Q: The target is a putative endonuclease from Bacillaceae, possibly just one domain of it: MKDAKHYVYMLQCGDGTFYIGYTPDIERRLTMHEKGKGAKYTRGRGPFRLVYKKAFSTKKEAMQAEYMMKKMGRKEKKALVDGNI

The starting binder is a 63-residue minibinder: SEAEEIVAFMKELAKGHPRLQRHVDKLDARVKRNGGEVDADDLIYSFSEKIDIVFEEEEKANQ

Folding the sequences together gives this model.
Amino acid sequence: MKDAKHYVYMLQCGDGTFYIGYTPDIERRLTMHEKGKGAKYTRGRGPFRLVYKKAFSTKKEAMQAEYMMKKMGRKEKKALVDGNI
Amino acid sequence: SEAEEIVAFMKELAKGHPRLQRHVDKLDARVKRNGGEVDADDLIYSFSEKIDIVFEEEEKANQ
């Protein structure tokens, strides 16, 4: 469990919008987004910058966090990034 | 199974969102057809993409 991680992350897209996702492997998932093979939502919106990530012990915790973060408006997402410096 | 547990949790999250509920029901049926042998990450990716659609529509309606 300590060696297995479940991540929620946020990308800033090339157009300035934020995308929130889940992955067990941040680096692999970022590569997929850069190749246009990530989420439908991010297709064509590169380049991407990873601006937030958080590790969770379980998939359920990560999924709940992702769900709640996707509900946030832009202002709340930006505050999360600024507070995480 | 892990897949069955993850779908059960998705049902809790989808409460109040009929479009999400319908999607979760489809994922649940897929898990049952495969005897619980479905990659939980694939289920989460599918749910995540549906959430994007539903929440984007809700965000526009609230502006």

Where do they meet?

A: The binder's first and third helices lie against a helical stretch of the target presenting K59, K60, M63, Q64, E66, Y67, K70 and K71. The third also reaches the target's strand residue Y22 and loop residue P24. All structures and binding effects here come from computation, not measurement.

Q: The first step changes binder L to Y at position 13, L to G at 20 and F to Y at 55. L13 lies against target M63, Q64 and Y67, L20 grazes Y67, and F55 covers Y67, K70 and K71. What happens?

A: The modelled interface deteriorates. Y13 loses M63, while G20, Y55 and binder H17 all lose hold of Y67. Disturbing the cover around that ring may be the cost.

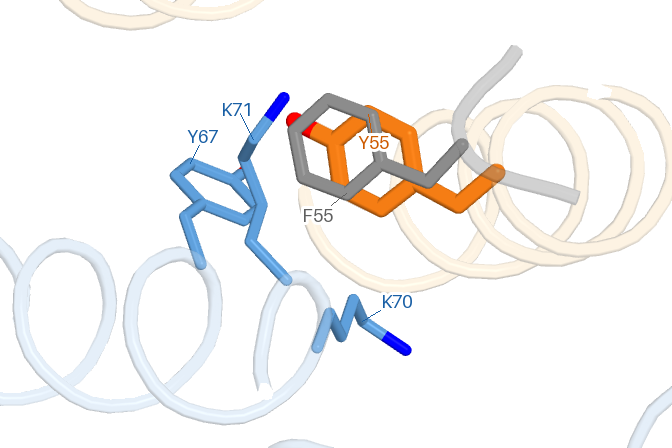
F to Y at position 55 beside target Y67, K70 and K71, with the old side chain gray, the new orange and target residues blue. Each close-up shows one of several predicted models, with close polar atoms joined by dashes; some don't hold up in repeat predictions, and the text doesn't count them.

Q: What about E to A at position 5, which skims target K60, and I to T at 51, which rests on Y67 and K70?

A: The modelled interface holds about steady. A5 makes no contact, while T51 keeps Y67 and hydrogen-bonds to K70, perhaps offsetting its smaller nonpolar surface.

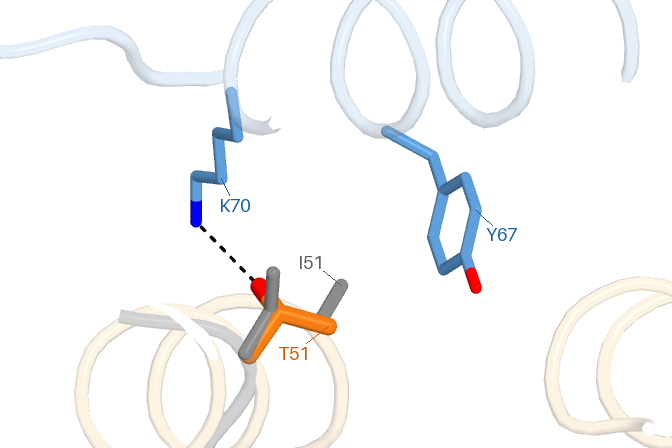
I to T at position 51, with target Y67 and K70.

Q: Next come E to D at position 5, L to F at 13, A to W at 40 and Y to N at 45. Binder A40 touches target K59, and Y45 lies on Y22.

A: The modelled interface deteriorates sharply. D5 and F13 keep the old contacts and W40 adds K60, but N45 hardly reaches Y22, and binder D41 loses its salt bridge to K59. Weaker anchoring at this end is a plausible cause.

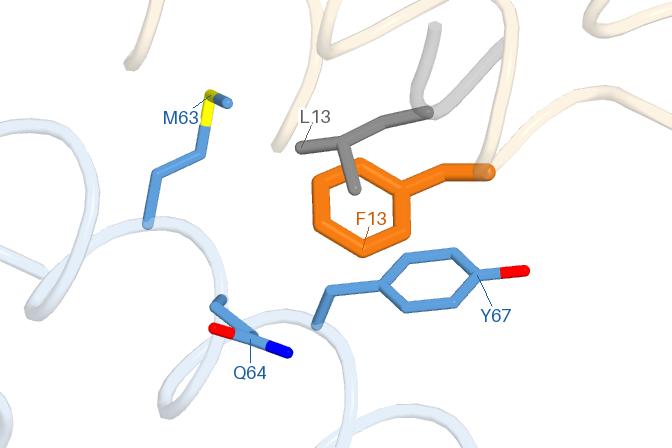
L to F at position 13, with target M63, Q64 and Y67.

Q: And Y to W at position 45, over target Y22, with E to L at 56, which has no partner?

A: There is little change in the modelled interface. W45 meets Y22 and P24 and hydrogen-bonds to Y22's backbone, so another aromatic seems acceptable. L56 stays free.

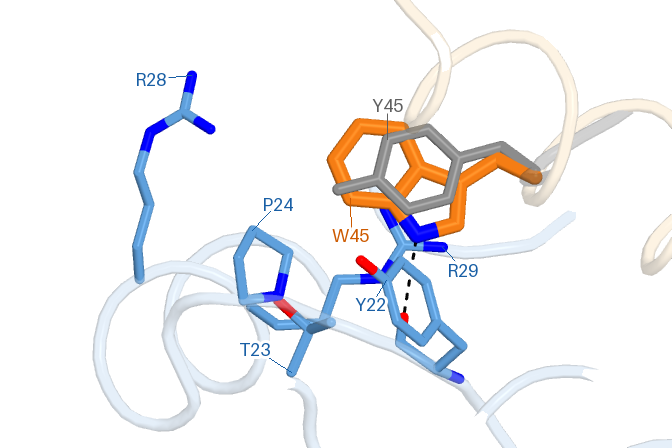
Y to W at position 45, with target Y22, T23, P24, R28 and R29.

Q: Take F to Y at position 9, S to N at 48, E to K at 49 and D to S at 52. F9 spans target K60, M63 and Q64, S48 hydrogen-bonds to E66 and K70, E49 skims the region around A39, and D52 pairs with K70.

A: The modelled interface deteriorates so badly that the binder cannot be placed reliably. Removing an acid and adding a lysine near target K70 may contribute, but there are no contacts to confirm it.

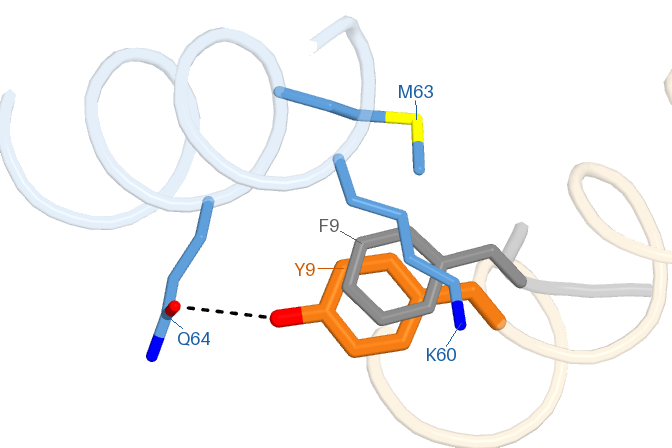
F to Y at position 9, with target K60, M63 and Q64.

Q: How about M to L at position 10, against target M63, and E to Y at the uninvolved position 56?

A: This time the modelled interface deteriorates. L10 still touches M63, Y56 finds nothing, and binder D41 slips off P24 as other contacts form. These shifts don't clearly explain the result.

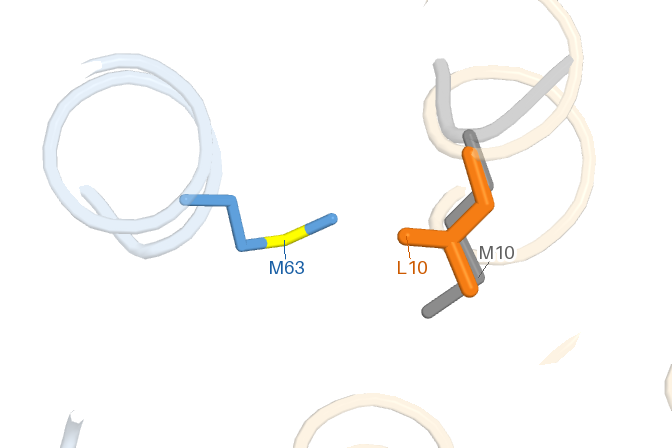
M to L at position 10, with target M63.

Q: What follows from K to R at position 11, which has no partner, and I to M at 51, on target Y67 and K70?

A: The modelled interface improves, and both substitutions enter the baseline. R11 stays free, M51 adds E66, and binder D52 gains target Y41. Methionine's flexible reach may help, though the pair's effects aren't separated.

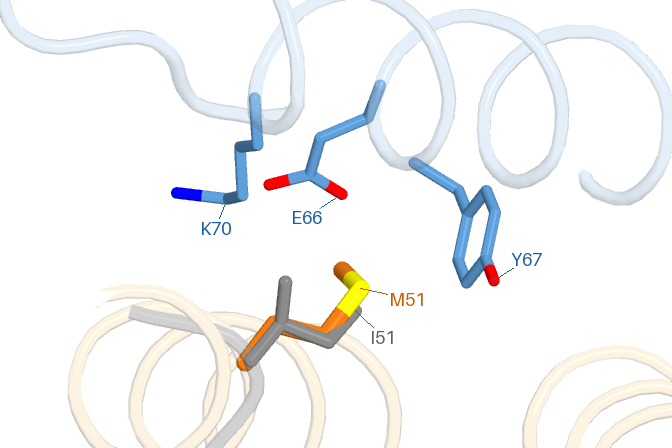
I to M at position 51, with target E66, Y67 and K70.

Q: Now I to T at position 44, E to L at 49, D to L at 52 and F to L at 55. I44 sits among target Y22, K59 and M63, E49 touches A39, D52 meets Y41 and K70, and F55 covers Y67, K70 and K71.

A: The modelled interface deteriorates severely, leaving no trustworthy placement. Shrinking hydrophobic side chains while removing K70's charge partner is probably too much at once.

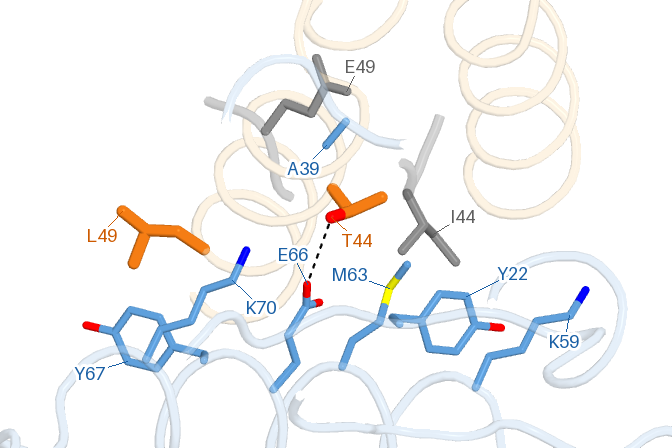
I to T at position 44 and E to L at 49, with target Y22, A39, K59, M63, E66, Y67 and K70.

Q: Consider M to T at position 10, K to R at 15, E to D at 49 and I to E at 53. Only M10 and E49 touch the target, at M63 and A39 respectively.

A: With these the modelled interface improves, and all four join the baseline. T10 and D49 only brush the target, and R15 and E53 stay clear, so contacts don't explain the gain.

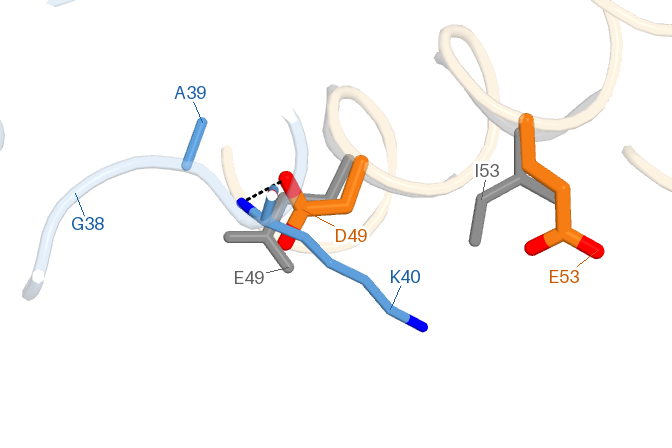
E to D at position 49 and I to E at 53, with target G38, A39 and K40.

Q: Then T to L at position 10, I to Y at 44 and D to W at 52? T10 grazes target M63, I44 contacts Y22, K59 and M63, and D52 meets Y41 and K70.

A: The modelled interface deteriorates greatly. L10 still only grazes M63. Y44 hydrogen-bonds to E66 but leaves K59, as do binder E2 and A40, and W52 lies against Y19, Y41 and K70 without a salt bridge. The bulky rings may displace the helix.

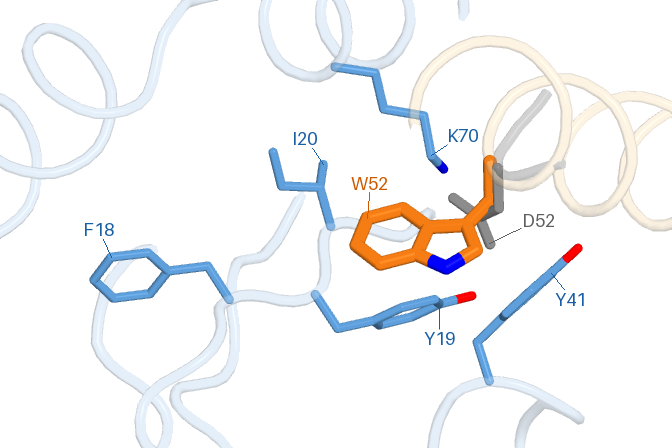
D to W at position 52, with target F18, Y19, I20, Y41 and K70.

Q: Suppose Y to L at position 45, S to T at 48, D to E at 49 and F to T at 55. Y45 now rests on target Y22 and R29, S48 bonds to E66 and K70, D49 brushes A39 and K40, and F55 covers Y67, K70 and K71.

A: Here the modelled interface deteriorates steeply. L45 and E49 make only glancing contact, T48 keeps E66 but loses K70, and T55 detaches. Losing broad aromatic surfaces along the third helix probably matters.

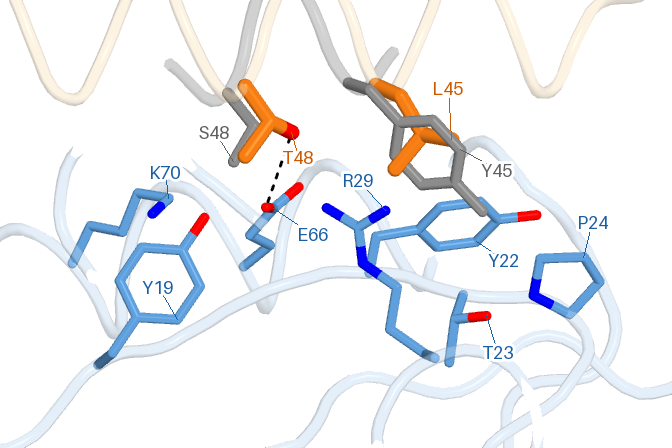
S to T at position 48 and Y to L at 45, with target Y19, Y22, T23, P24, R29, E66 and K70.

Q: What of E to Q at position 2, I to V at 6, F to L at 9 and D to E at 41? E2 and I6 touch target K59, I6 and F9 touch M63, and D41 bonds to Y22 and pairs with K59.

A: The modelled interface comes out much the same. Q2 and V6 loosen, but L9 lies along K59, K60 and M63. E41 pairs with target R28 instead, and binder E12 with K60, which may compensate.

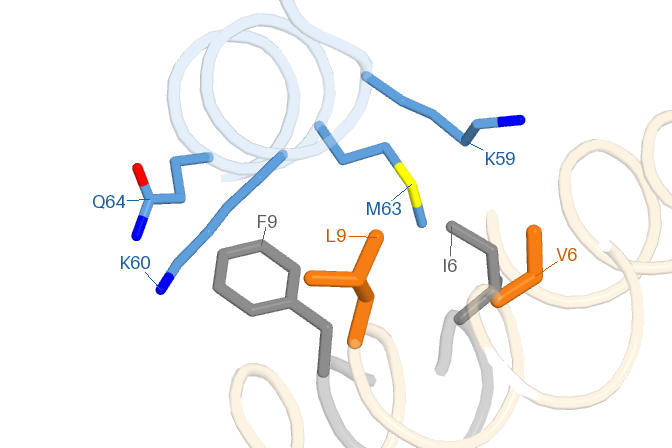
F to L at position 9 and I to V at 6, with target K59, K60, M63 and Q64.

Q: Next are E to I at position 12, H to R at 17 and E to L at 56. Only H17 has a partner, hydrogen-bonding to target Y67.

A: The modelled interface improves, so the baseline takes all three. R17 keeps that bond, despite sitting near the like-charged K71, and I12 and L56 touch nothing. The contacts offer no clear reason.

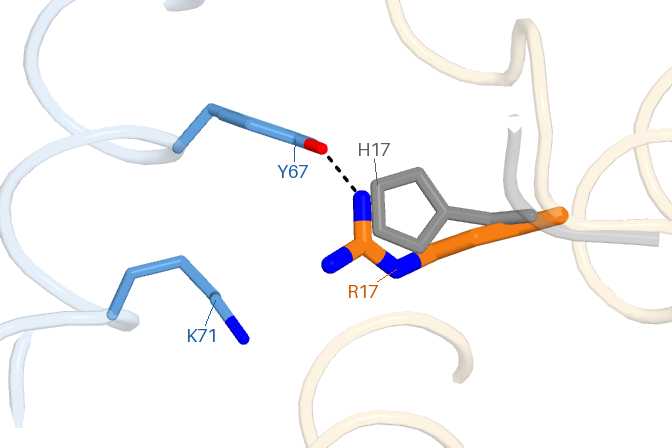
H to R at position 17, with target Y67 and K71.

Q: And L to N at position 13, R to N at 17 and Y to E at 45? L13 contacts target M63 and Y67, R17 bonds to Y67, and Y45 lies on Y22 and R29.

A: The modelled interface deteriorates heavily. N13 loses M63, N17 lets go, and E45 gives up Y22 for a salt bridge with R29. An exposed charge pair seems a poor exchange for that packing.

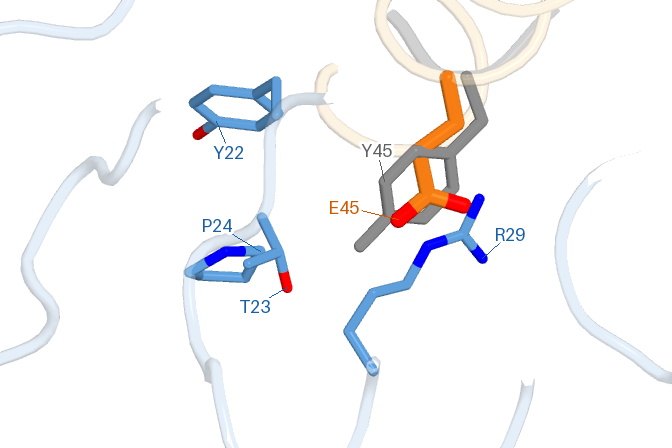
Y to E at position 45, with target Y22, T23, P24 and R29.

Q: What about D to R at position 41 and E to D at 58? D41 engages target Y22, P24 and K59, and E58 now pairs with K71.

A: Again the modelled interface deteriorates sharply. Neither new residue holds the target. Probably K59 repels the arginine, and the shorter aspartate falls short of K71.

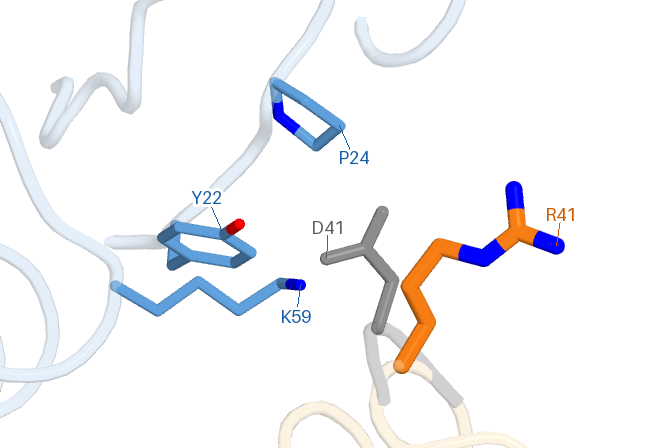
D to R at position 41, with target Y22, P24 and K59.

Q: Take L to W at position 13, D to V at 41 and D to G at 49. L13 and D41 sit as before, and D49 now hydrogen-bonds to the backbone of target K40.

A: The modelled interface deteriorates by a wide margin. W13 trades M63 for Q64, V41 retains only P24, and G49 touches nothing. Since glutamate was tolerated at 41, losing the acid there is a likely contributor.

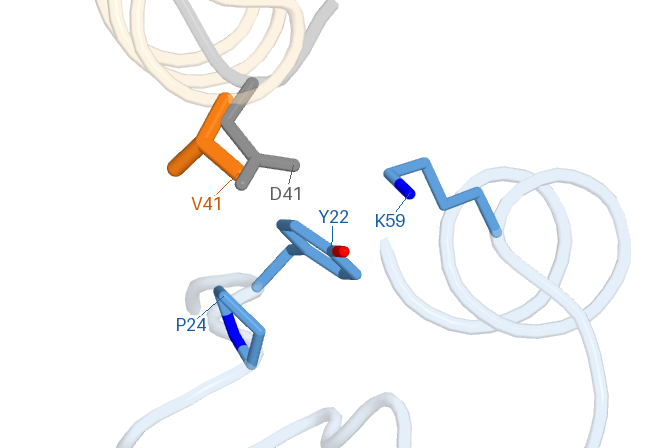
D to V at position 41, with target Y22, P24 and K59.

Q: How do M to I at position 51, on target E66, Y67 and K70, and E to K at the partnerless position 53 fare?

A: The modelled interface is essentially unchanged. I51 drops E66 but keeps Y67 and K70, and K53 stays free. Methionine therefore looks dispensable in this setting.

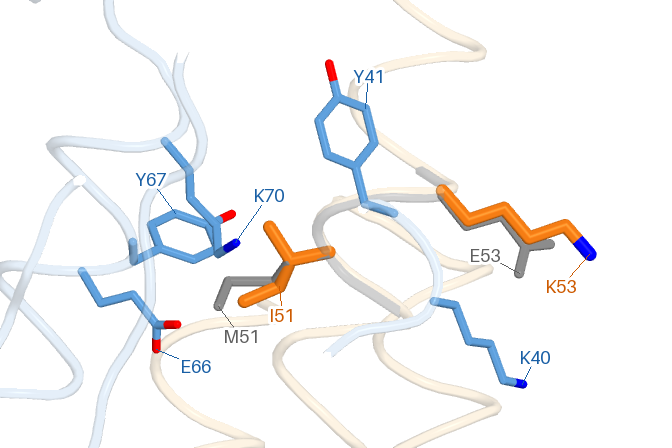
M to I at position 51 and E to K at 53, with target K40, Y41, E66, Y67 and K70.

Q: Consider I to E at position 6, F to A at 9, R to Y at 17 and E to Q at 58. I6 and F9 share target M63, R17 bonds to Y67, and E58 pairs with K71.

A: The modelled interface deteriorates drastically. E6 keeps only K59 and A9 only K60, Y17 bonds to K71 instead, and Q58 loses its partner. Stripping hydrophobic cover from M63 likely contributes.

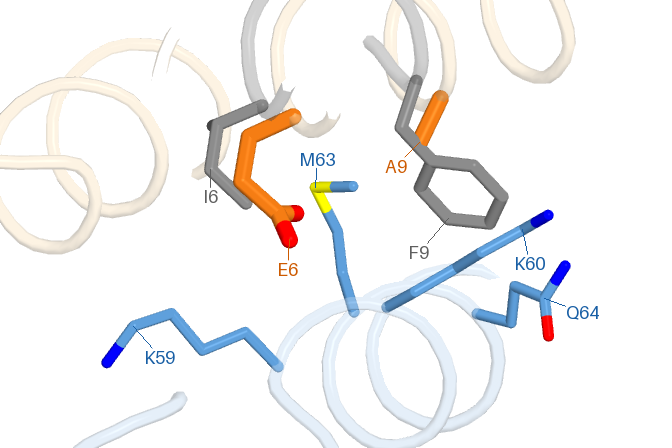
I to E at position 6 and F to A at 9, with target K59, K60, M63 and Q64.

Q: Which design comes out best?

A: The baseline from step 13, which includes the substitutions from steps 7 and 9. Its modelled interface improves greatly on the start and is confidently predicted: SEAEEIVAFTRILARGRPRLQRHVDKLDARVKRNGGEVDADDLIYSFSDKMDEVFLEEEKANQ

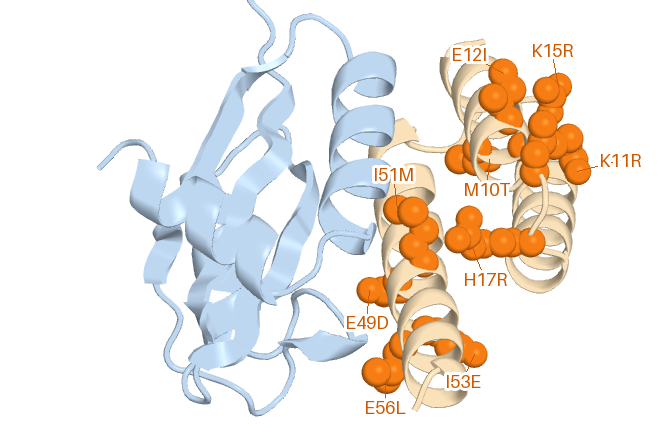
The final complex, with the target pale blue, the binder pale orange and side chains that differ from the start as orange spheres.

Q: What does this target want from a binder?

A: The predictions favor hydrophobic side chains at binder positions 6, 9, 13 and 44 around target M63, an aromatic at 45 over Y22, and phenylalanine at 55 over Y67 and the long lysine side chains. They favor acids at 41, 52 and 58 facing K59, K70 and K71, a small serine at 48 between E66 and K70, and a hydrogen bond from 17 to Y67. Position 51 accepts several side chains.

They disfavor removing those acids, stripping the hydrophobic cover, or placing large rings at 13, 44 or 52. Because substitutions always came in groups, these preferences are inferred from patterns across steps.